How does a small helical protein grip a surface that mixes aromatic rings, charged groups and exposed backbone? Rings offer greasy faces to cover, while polar groups give up their water readily only for a well-placed partner. That is the problem posed by this site on a nitroreductase family deazaflavin-dependent oxidoreductase from a Chloroflexia bacterium. All structures and outcomes here are model predictions, not experimental results.

Target sequence: MTTMETPPFDPGTQLGYLETIGRVSGQPRLTEIWFGYENNAIYILSGGGLGKDWVRNFQKTPQVRFRVGESWVSGTARVVDDPVLEARIRRVVAGKYYHFNPDGEEPLPNSWSKTATPVAIDLD

Starting binder, 88 residues: SEREERRRLLKELEQYAQDLEDSGAISFSEEEVEAIISIAEKLMKIFGDRHQAVYNLALEALNAVKAGDVAQFKFSVKILRPLVKRFL

Predicted starting complex, target first:
């Protein structure tokens, strides 16, 4: 598999900032959020599922921006329904923040991350 | 104010986790279940869309207490602590 070039940000950074366009207001909205990075994509989990405003916003306007540190990138956000990618997103994000090997044991049997809605931002 | 309420709720949640740790409890009392659910749901509402990372960990705590999983609850509060320091 061809590895994408190194992103202009540190993927280990704790918090990212997702900018979506408000589906009603038309104004930019900023969400402080956990994220993972792999294959030129930002991975995100929505604990509140499809009902969260930032999810509903990008379903209307999929072109979004994402900030890590001082670096902004842009891309196309989507709810992931491919089971293979979904499973990968869950393990990459949960593994990063709960400090477990994405390929190892799952230490939290009732974690929100197992039922959260998976989202990918395919970076431009 | 909302700022004072979120600070109080975060401190209460931390206190429950600390008390469970100090006692070595492996299960929640009924009073703890009721209180922690209320705190977690309020934190999820307060942090909402702006602070999704904090929302996720409040949800983690909620899931843990509903499942009776003291270890998962304490872990969720441990991970939450650095994310909320600026709100205390």
């Amino acid at each position: 598999m061809t590895t994408m070039e190194t992103p202009p940000f540190d993927p280990g950074t704790q918090l990212g900032y997702l900018e979506t366009i408000g589906r009603v207001s038309g104004q930019p909205r900023l969400t402080e959020i956990w994220f993972g990075y792999e294959n030129n994509a930002i991975y995100i989990l929505s604990g509140g599922g499809l009902g969260k405003d930032w999810v509903r916003n990008f379903q209307k306007t999929p072109q979004v921006r994402f900030r890590v540190g001082e670096s902004w990138v842009s891309g196309t956000a989507r709810v992931v329904d491919d089971p293979v990618l979904e499973a990968r997103i869950r393990r990459v994000v949960a593994g990063k923040y709960y400090h477990f090997n994405p390929d190892g044991e799952e230490p939290l049997p009732n974690s929100w991350s197992k039922t959260a809605t998976p989202v990918a931002i395919d970076l431009d | 104010s909302e700022r004072e309420e979120r600070r109080r709720l975060l401190k209460e949640l931390e206190q429950y986790a600390q008390d469970l740790e100090d006692s070595g409890a492996i299960s929640f009392s009924e009073e703890e279940v009721e209180a922690i659910i209320s705190i977690a749901e309020k934190l999820m509402k307060i942090f909402g869309d702006r602070h999704q990372a904090v929302y996720n960990l409040a949800l983690e705590a909620l899931n843990a207490v509903k499942a009776g999983d003291v270890a998962q609850f304490k872990f969720s509060v441990k991970i939450l602590r650095p994310l909320v320091k600026r709100f205390l």

The binder meets the target through its third and fourth helices and the loop preceding the third. Every mutation is made in the binder, on the best design so far, called the reference. A variant's mutations carry forward only if it becomes the reference.

Q: Loop residue His51 only grazes target Glu32. What would you expect from mutating histidine 51 to tyrosine?

A: Expect much weaker binding. No reliable placement on the target emerges for the variant. The larger ring may be hard to accommodate in this particular design, though so marginal a contact does not explain the loss.

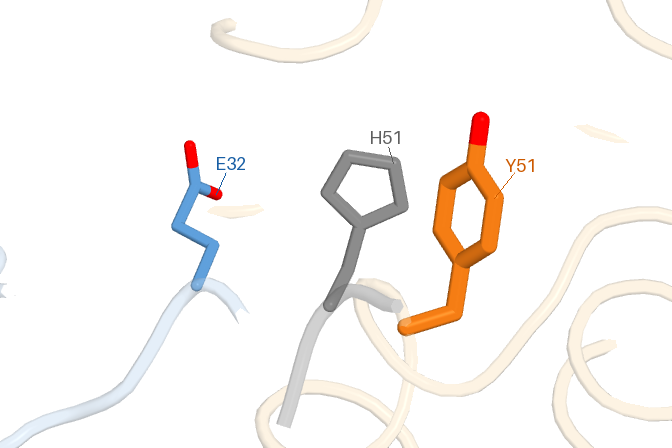
Histidine 51 to tyrosine near target Glu32, laid onto the earlier design's pose, with the old side chain gray, the new one orange and target residues blue. Only one of the repeated predictions is pictured each time, with dashes for its possible hydrogen bonds; some don't hold up in repeat predictions, and the text doesn't count them.

Q: Loop residue Arg50 forms a backbone-to-backbone hydrogen bond with target Glu32. How does arginine 50 to asparagine alter the interaction?

A: The predicted interaction is diminished. Asn50 keeps that bond and binder Tyr55 gains contact with target Gly47, but binder Ala53 loses its own backbone bond to Glu32. The side chain may help shape the loop for pairing with the target's strand.

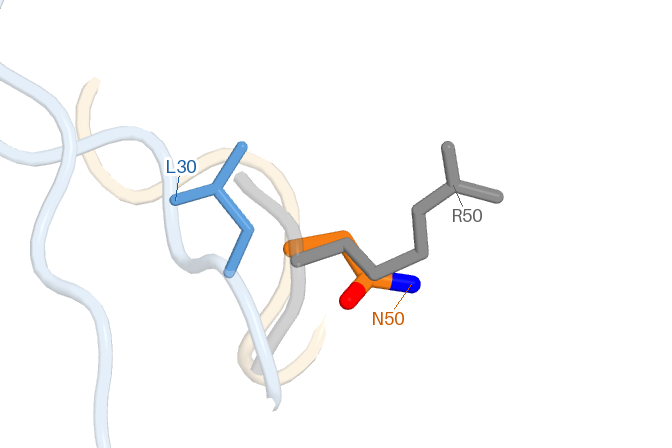
Arginine 50 to asparagine, with target Leu30.

Q: Leu57, in helix 3, rests on target Trp34, and Arg86, in helix 4, forms a salt bridge with target Glu32. True or false: the variant with leucine 57 to methionine and arginine 86 to lysine binds about as well as the reference?

A: False; it is predicted to bind far worse. Met57 reaches both Trp34 and target Tyr98, and Lys86 keeps the salt bridge, while binder Ala67 leaves target Asn110. These contacts do not explain so large a drop, and neither mutation can be singled out.

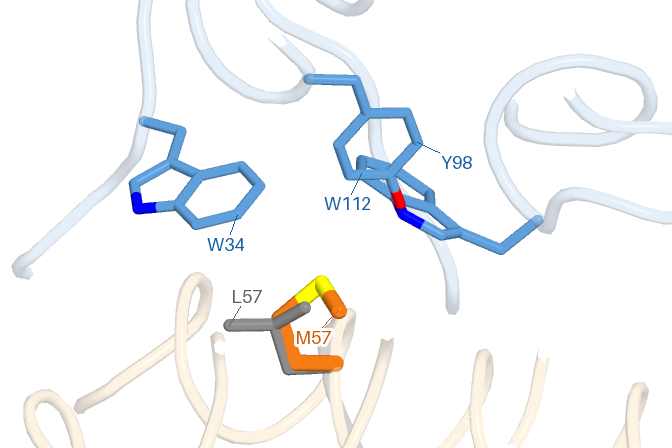
Leucine 57 to methionine, with target Trp34, Tyr98 and Trp112.

Q: With Leu57 lying against target Trp34, how does the leucine 57 to proline variant stack up against the reference?

A: It comes out ahead in predicted binding and becomes the reference. Pro57 still touches Trp34, and binder Ala53 now nestles against target Glu32 and Ile33, although binder Leu83 loses target Leu15 and Trp34. Proline usually disturbs helices, but here its compact, nonpolar ring may suit the tryptophan and let the start of helix 3 settle closer.

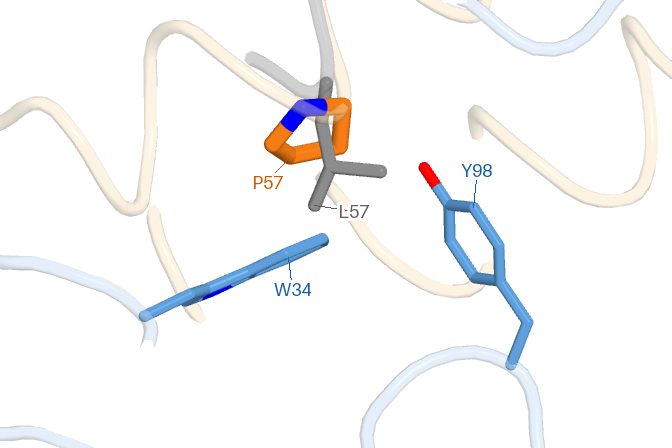
Leucine 57 to proline, with target Trp34 and Tyr98.

Q: Pro57 now sits against target Trp34. Could proline 57 to aspartate weaken the interaction?

A: Yes, the prediction is a severe weakening, with no trustworthy bound arrangement. A short, charged side chain probably pays heavily to shed water beside a greasy ring.

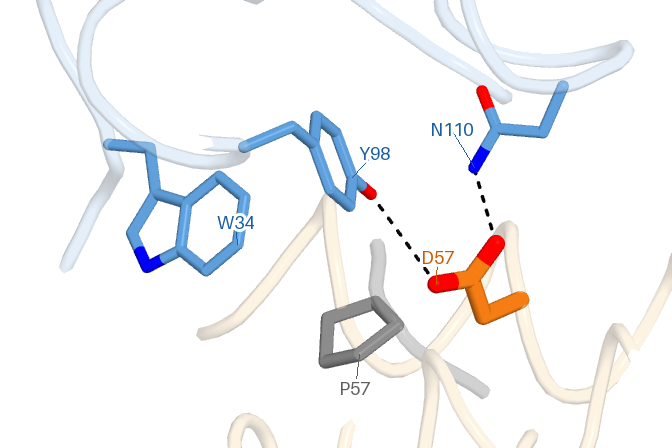
Proline 57 to aspartate, with target Trp34, Tyr98 and Asn110.

Q: Glu60, in helix 3, touches and hydrogen-bonds to target Tyr98, Ser111 and Trp112. What would you expect from glutamate 60 to aspartate?

A: Expect much weaker binding. Asp60 still touches Tyr98 and Trp112 but hydrogen-bonds only to Tyr98, and it loses Ser111 altogether. Since the charge is unchanged, the likely issue is reach: aspartate is one carbon shorter.

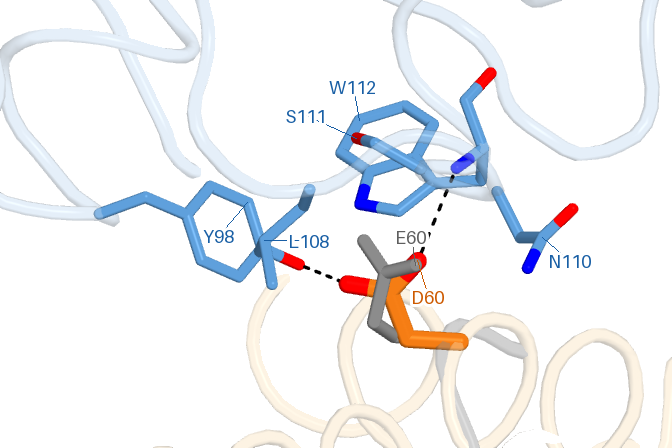
Glutamate 60 to aspartate, with target Tyr98, Leu108, Asn110, Ser111 and Trp112.

Q: Pro57 contacts target Trp34, while Asn63, further along helix 3, skims target Asn110, Ser111 and Trp112. How do proline 57 to glutamate and asparagine 63 to alanine together alter the interaction?

A: It is predicted to diminish. Glu57 touches Trp34 and hydrogen-bonds to target Tyr98, and Ala63 stays peripheral. Binder Ala53 no longer presses against target Glu32, and binder Glu60 loses its bond to Trp112. Charge at 57 may again be costly, but the two mutations are not separated.

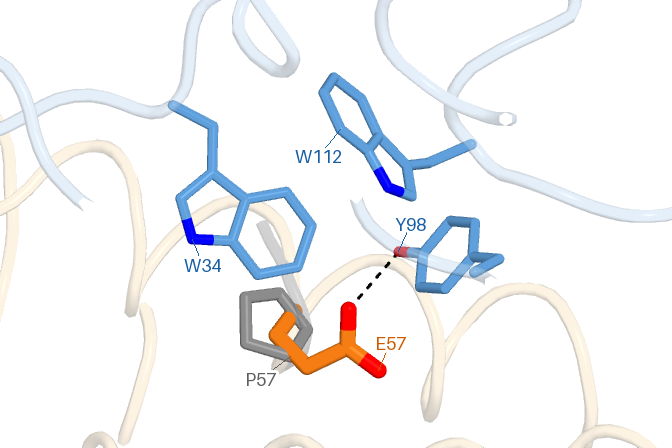
Proline 57 to glutamate, with target Trp34, Tyr98 and Trp112.

Q: Ala53, early in helix 3, fits against target Glu32, Ile33 and Trp34, and its backbone bonds to Glu32 and Trp34. True or false: the alanine 53 to valine variant binds about as well as the reference?

A: False; its modelled binding is worse. Val53 adds contact with target Leu15 and keeps the Glu32 bond, but loses the bond to Trp34. A branched side chain probably crowds a spot where the backbones need to approach closely.

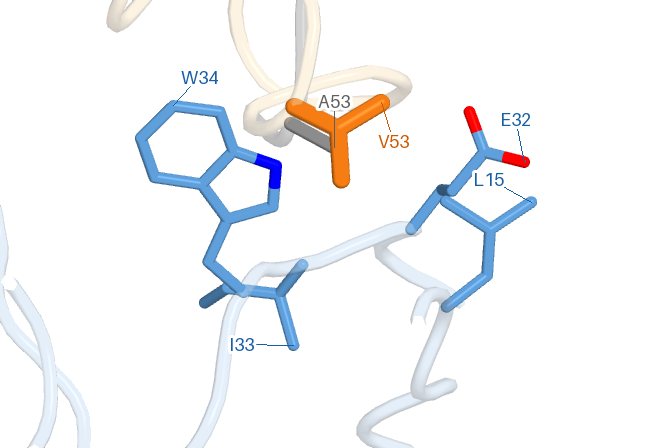
Alanine 53 to valine, with target Leu15, Glu32, Ile33 and Trp34.

Q: Leu59, in helix 3, leans on target Gly47 and Trp112. How does the leucine 59 to proline variant compare with the reference?

A: It falls far behind in predicted binding, and no dependable complex is obtained. Proline lacks a backbone NH, and this much deeper into the helix than position 57 it may distort the segment carrying binder Glu60.

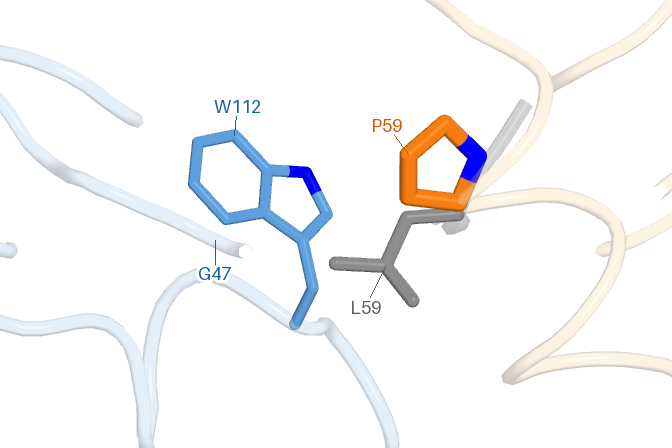
Leucine 59 to proline, laid onto the earlier design's pose, with target Gly47 and Trp112.

Q: Phe75, in helix 4, lies against target Tyr98 and Leu108. Could phenylalanine 75 to valine weaken the interaction?

A: Unlikely; predicted binding stays similar, and the reference stands. Val75 keeps Tyr98 but loses Leu108. Binder Glu60 trades its bonds to target Ser111 and Trp112 for one to the Ser111 backbone, and binder Asn63 bonds to Ser111. The large ring appears dispensable, perhaps because these neighbours adjust.

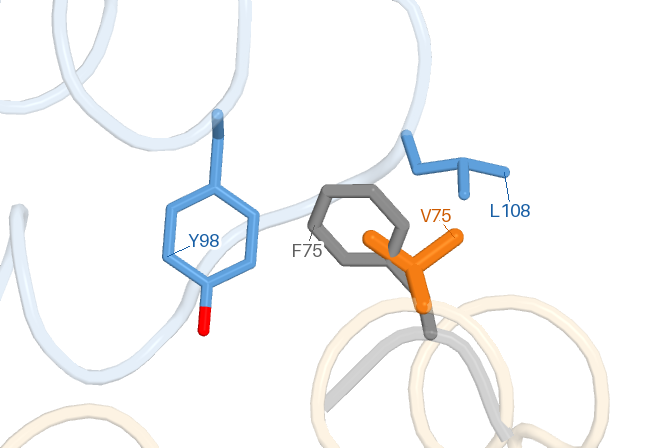
Phenylalanine 75 to valine, with target Tyr98 and Leu108.

Q: In the present reference, His51 hydrogen-bonds to target Glu32, and Asn56, in helix 3, touches target Trp34 and Trp112. What would you expect from histidine 51 to glutamine with asparagine 56 to serine?

A: Expect roughly unchanged binding, so neither is kept. Gln51 merely brushes Glu32, while Ser56 retains both tryptophan contacts. The histidine's bond seems inessential, though offsetting effects cannot be excluded.

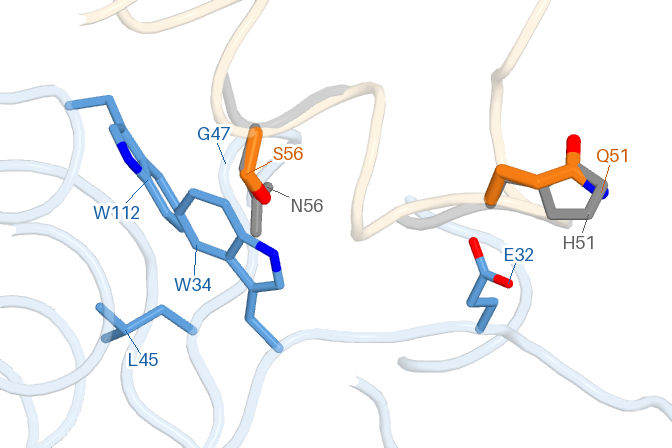
Asparagine 56 to serine and histidine 51 to glutamine, with target Glu32, Trp34, Leu45, Gly47 and Trp112.

Q: Arg50 pairs its backbone with target Glu32, and Leu59 contacts target Gly47 and Trp112. How do arginine 50 to serine and leucine 59 to isoleucine alter the interaction?

A: The computed interaction is greatly diminished. Both new residues keep the old contacts, while binder His51 touches Glu32 without its hydrogen bond. That hardly explains the drop. A changed loop shape or isoleucine's branching next to the helix backbone could each contribute.

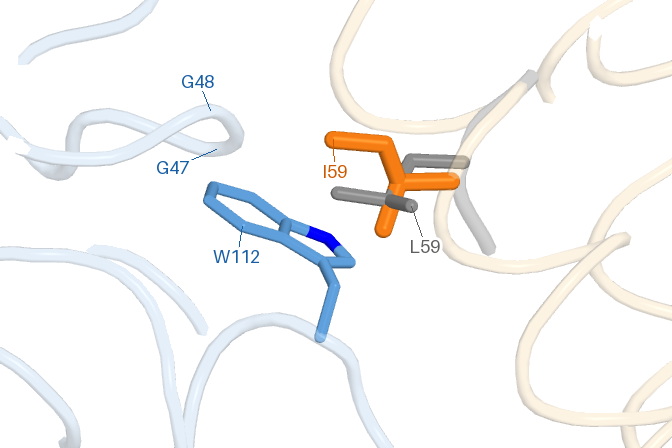
Leucine 59 to isoleucine, with target Gly47, Gly48 and Trp112.

Q: Val54, in helix 3, and Phe87, in helix 4, each make only glancing contact with target Glu32. True or false: the variant with valine 54 to methionine and phenylalanine 87 to tyrosine binds about as well as the reference?

A: False; the prediction is far worse binding. Tyr87 gains a hydrogen bond to Glu32, and Met54 makes no consistent target contact. The interface does not account for the loss; either mutation might disturb the binder's own packing.

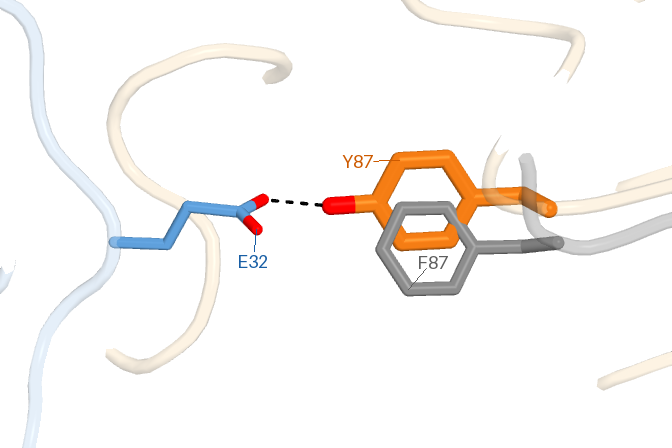
Phenylalanine 87 to tyrosine, with target Glu32.

Q: Ile79, in helix 4, spans target Trp34 and Tyr98. How does the isoleucine 79 to alanine variant stack up against the reference?

A: It is far behind in modelled binding. Ala79 still touches Tyr98 but no longer reaches Trp34. A lone methyl group probably leaves a gap where isoleucine covers both rings.

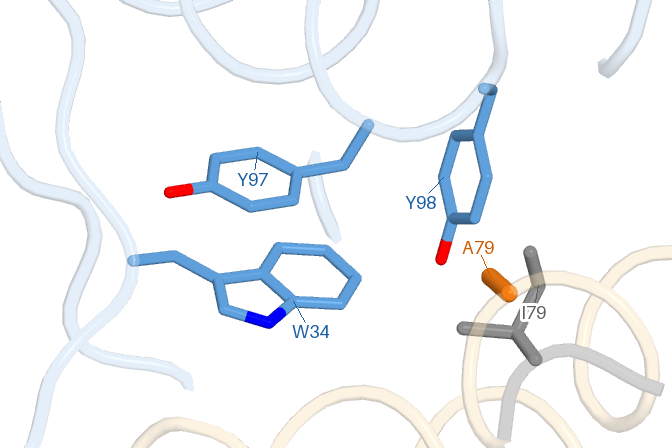
Isoleucine 79 to alanine, with target Trp34, Tyr97 and Tyr98.

Q: Arg50 makes its backbone bond to target Glu32, and Glu60 bonds to target Tyr98, Ser111 and Trp112. Could arginine 50 to glutamine with glutamate 60 to aspartate weaken the interaction?

A: Yes, a large weakening is predicted. Gln50 preserves the backbone bond. Asp60 bonds to Tyr98 and the Trp112 backbone but again misses Ser111. Because Asp60 alone gives a large drop, it may suffice here, leaving the effect of Gln50 unknown.

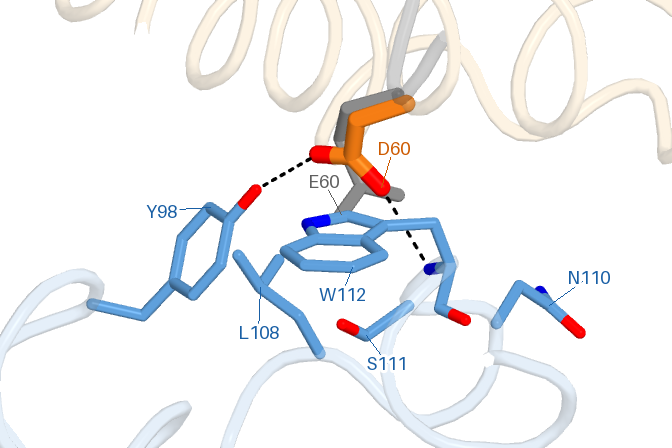
Glutamate 60 to aspartate, with target Tyr98, Leu108, Asn110, Ser111 and Trp112.

Q: His51 hydrogen-bonds to target Glu32, and Asn56 touches target Trp34 and Trp112. What would you expect from histidine 51 to tyrosine with asparagine 56 to aspartate?

A: Expect stronger binding; this variant becomes the reference. Tyr51 rests against Glu32, and Asp56 hydrogen-bonds to Trp112 and the backbone of target Gly47. Binder Gln52 gains bonds to target Ser46 and the Gly47 backbone, while binder Leu59 loses Trp112 and binder Glu60 rearranges its bonds. The carboxylate at 56 plausibly suits the NH donors around it, but neither mutation can take sole credit. Tyr51 alone fares very poorly in the starting design, so its effect may depend on Asp56, Pro57 or both.

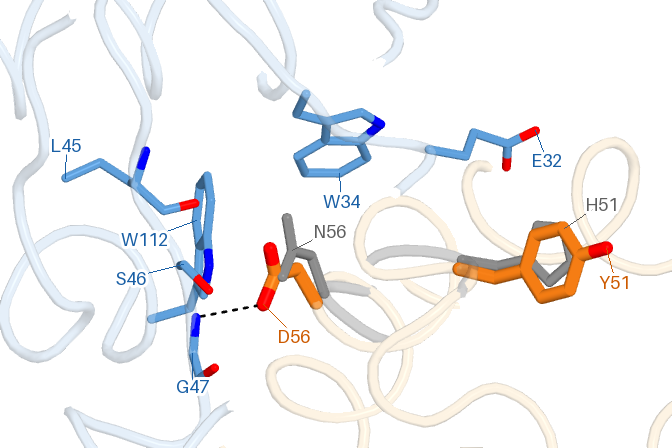
Asparagine 56 to aspartate and histidine 51 to tyrosine, with target Glu32, Trp34, Leu45, Ser46, Gly47 and Trp112.

The best design overall carries Tyr51, Asp56 and Pro57. It is predicted to bind far better than the start, and its interface is modelled with confidence.

Final binder: SEREERRRLLKELEQYAQDLEDSGAISFSEEEVEAIISIAEKLMKIFGDRYQAVYDPALEALNAVKAGDVAQFKFSVKILRPLVKRFL

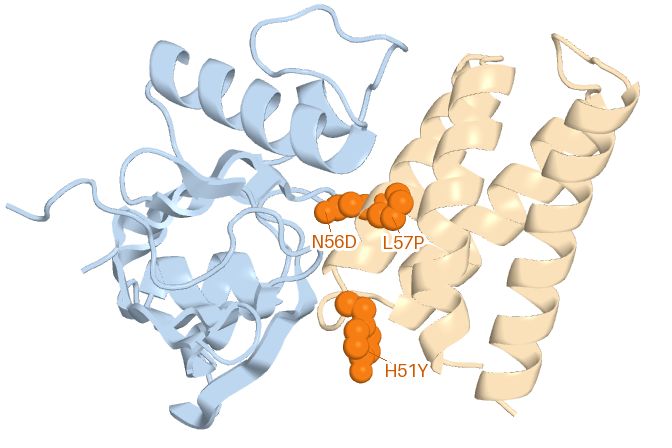
The whole final complex, with the target pale blue, the binder pale orange and side chains that differ from the start as orange spheres.

What, then, does this target want? The predictions favor close backbone pairing with target Glu32 through binder positions 50, 52 and 53, with a small alanine at 53 and arginine retained at 50. Binder Asp49 and Arg86 supply salt bridges to target Lys52 and Glu32, though neither is tested alone. Against target Trp34, the predictions favor a compact, nonpolar proline at 57 and a substantial hydrophobe such as isoleucine at 79, which also covers target Tyr98.

Around target Gly47, Ser111 and Trp112, they favor hydrogen-bond acceptors of suitable length: glutamate at 60 and, in company with Tyr51, aspartate at 56. Leucine remains the preferred residue at 59, while 75 tolerates a smaller hydrophobe. They disfavor asparagine at 50, valine at 53, aspartate at 57 or 60, proline at 59 and alanine at 79. An added contact is not enough to justify a mutation, since several variants gain one and still lose predicted binding strength.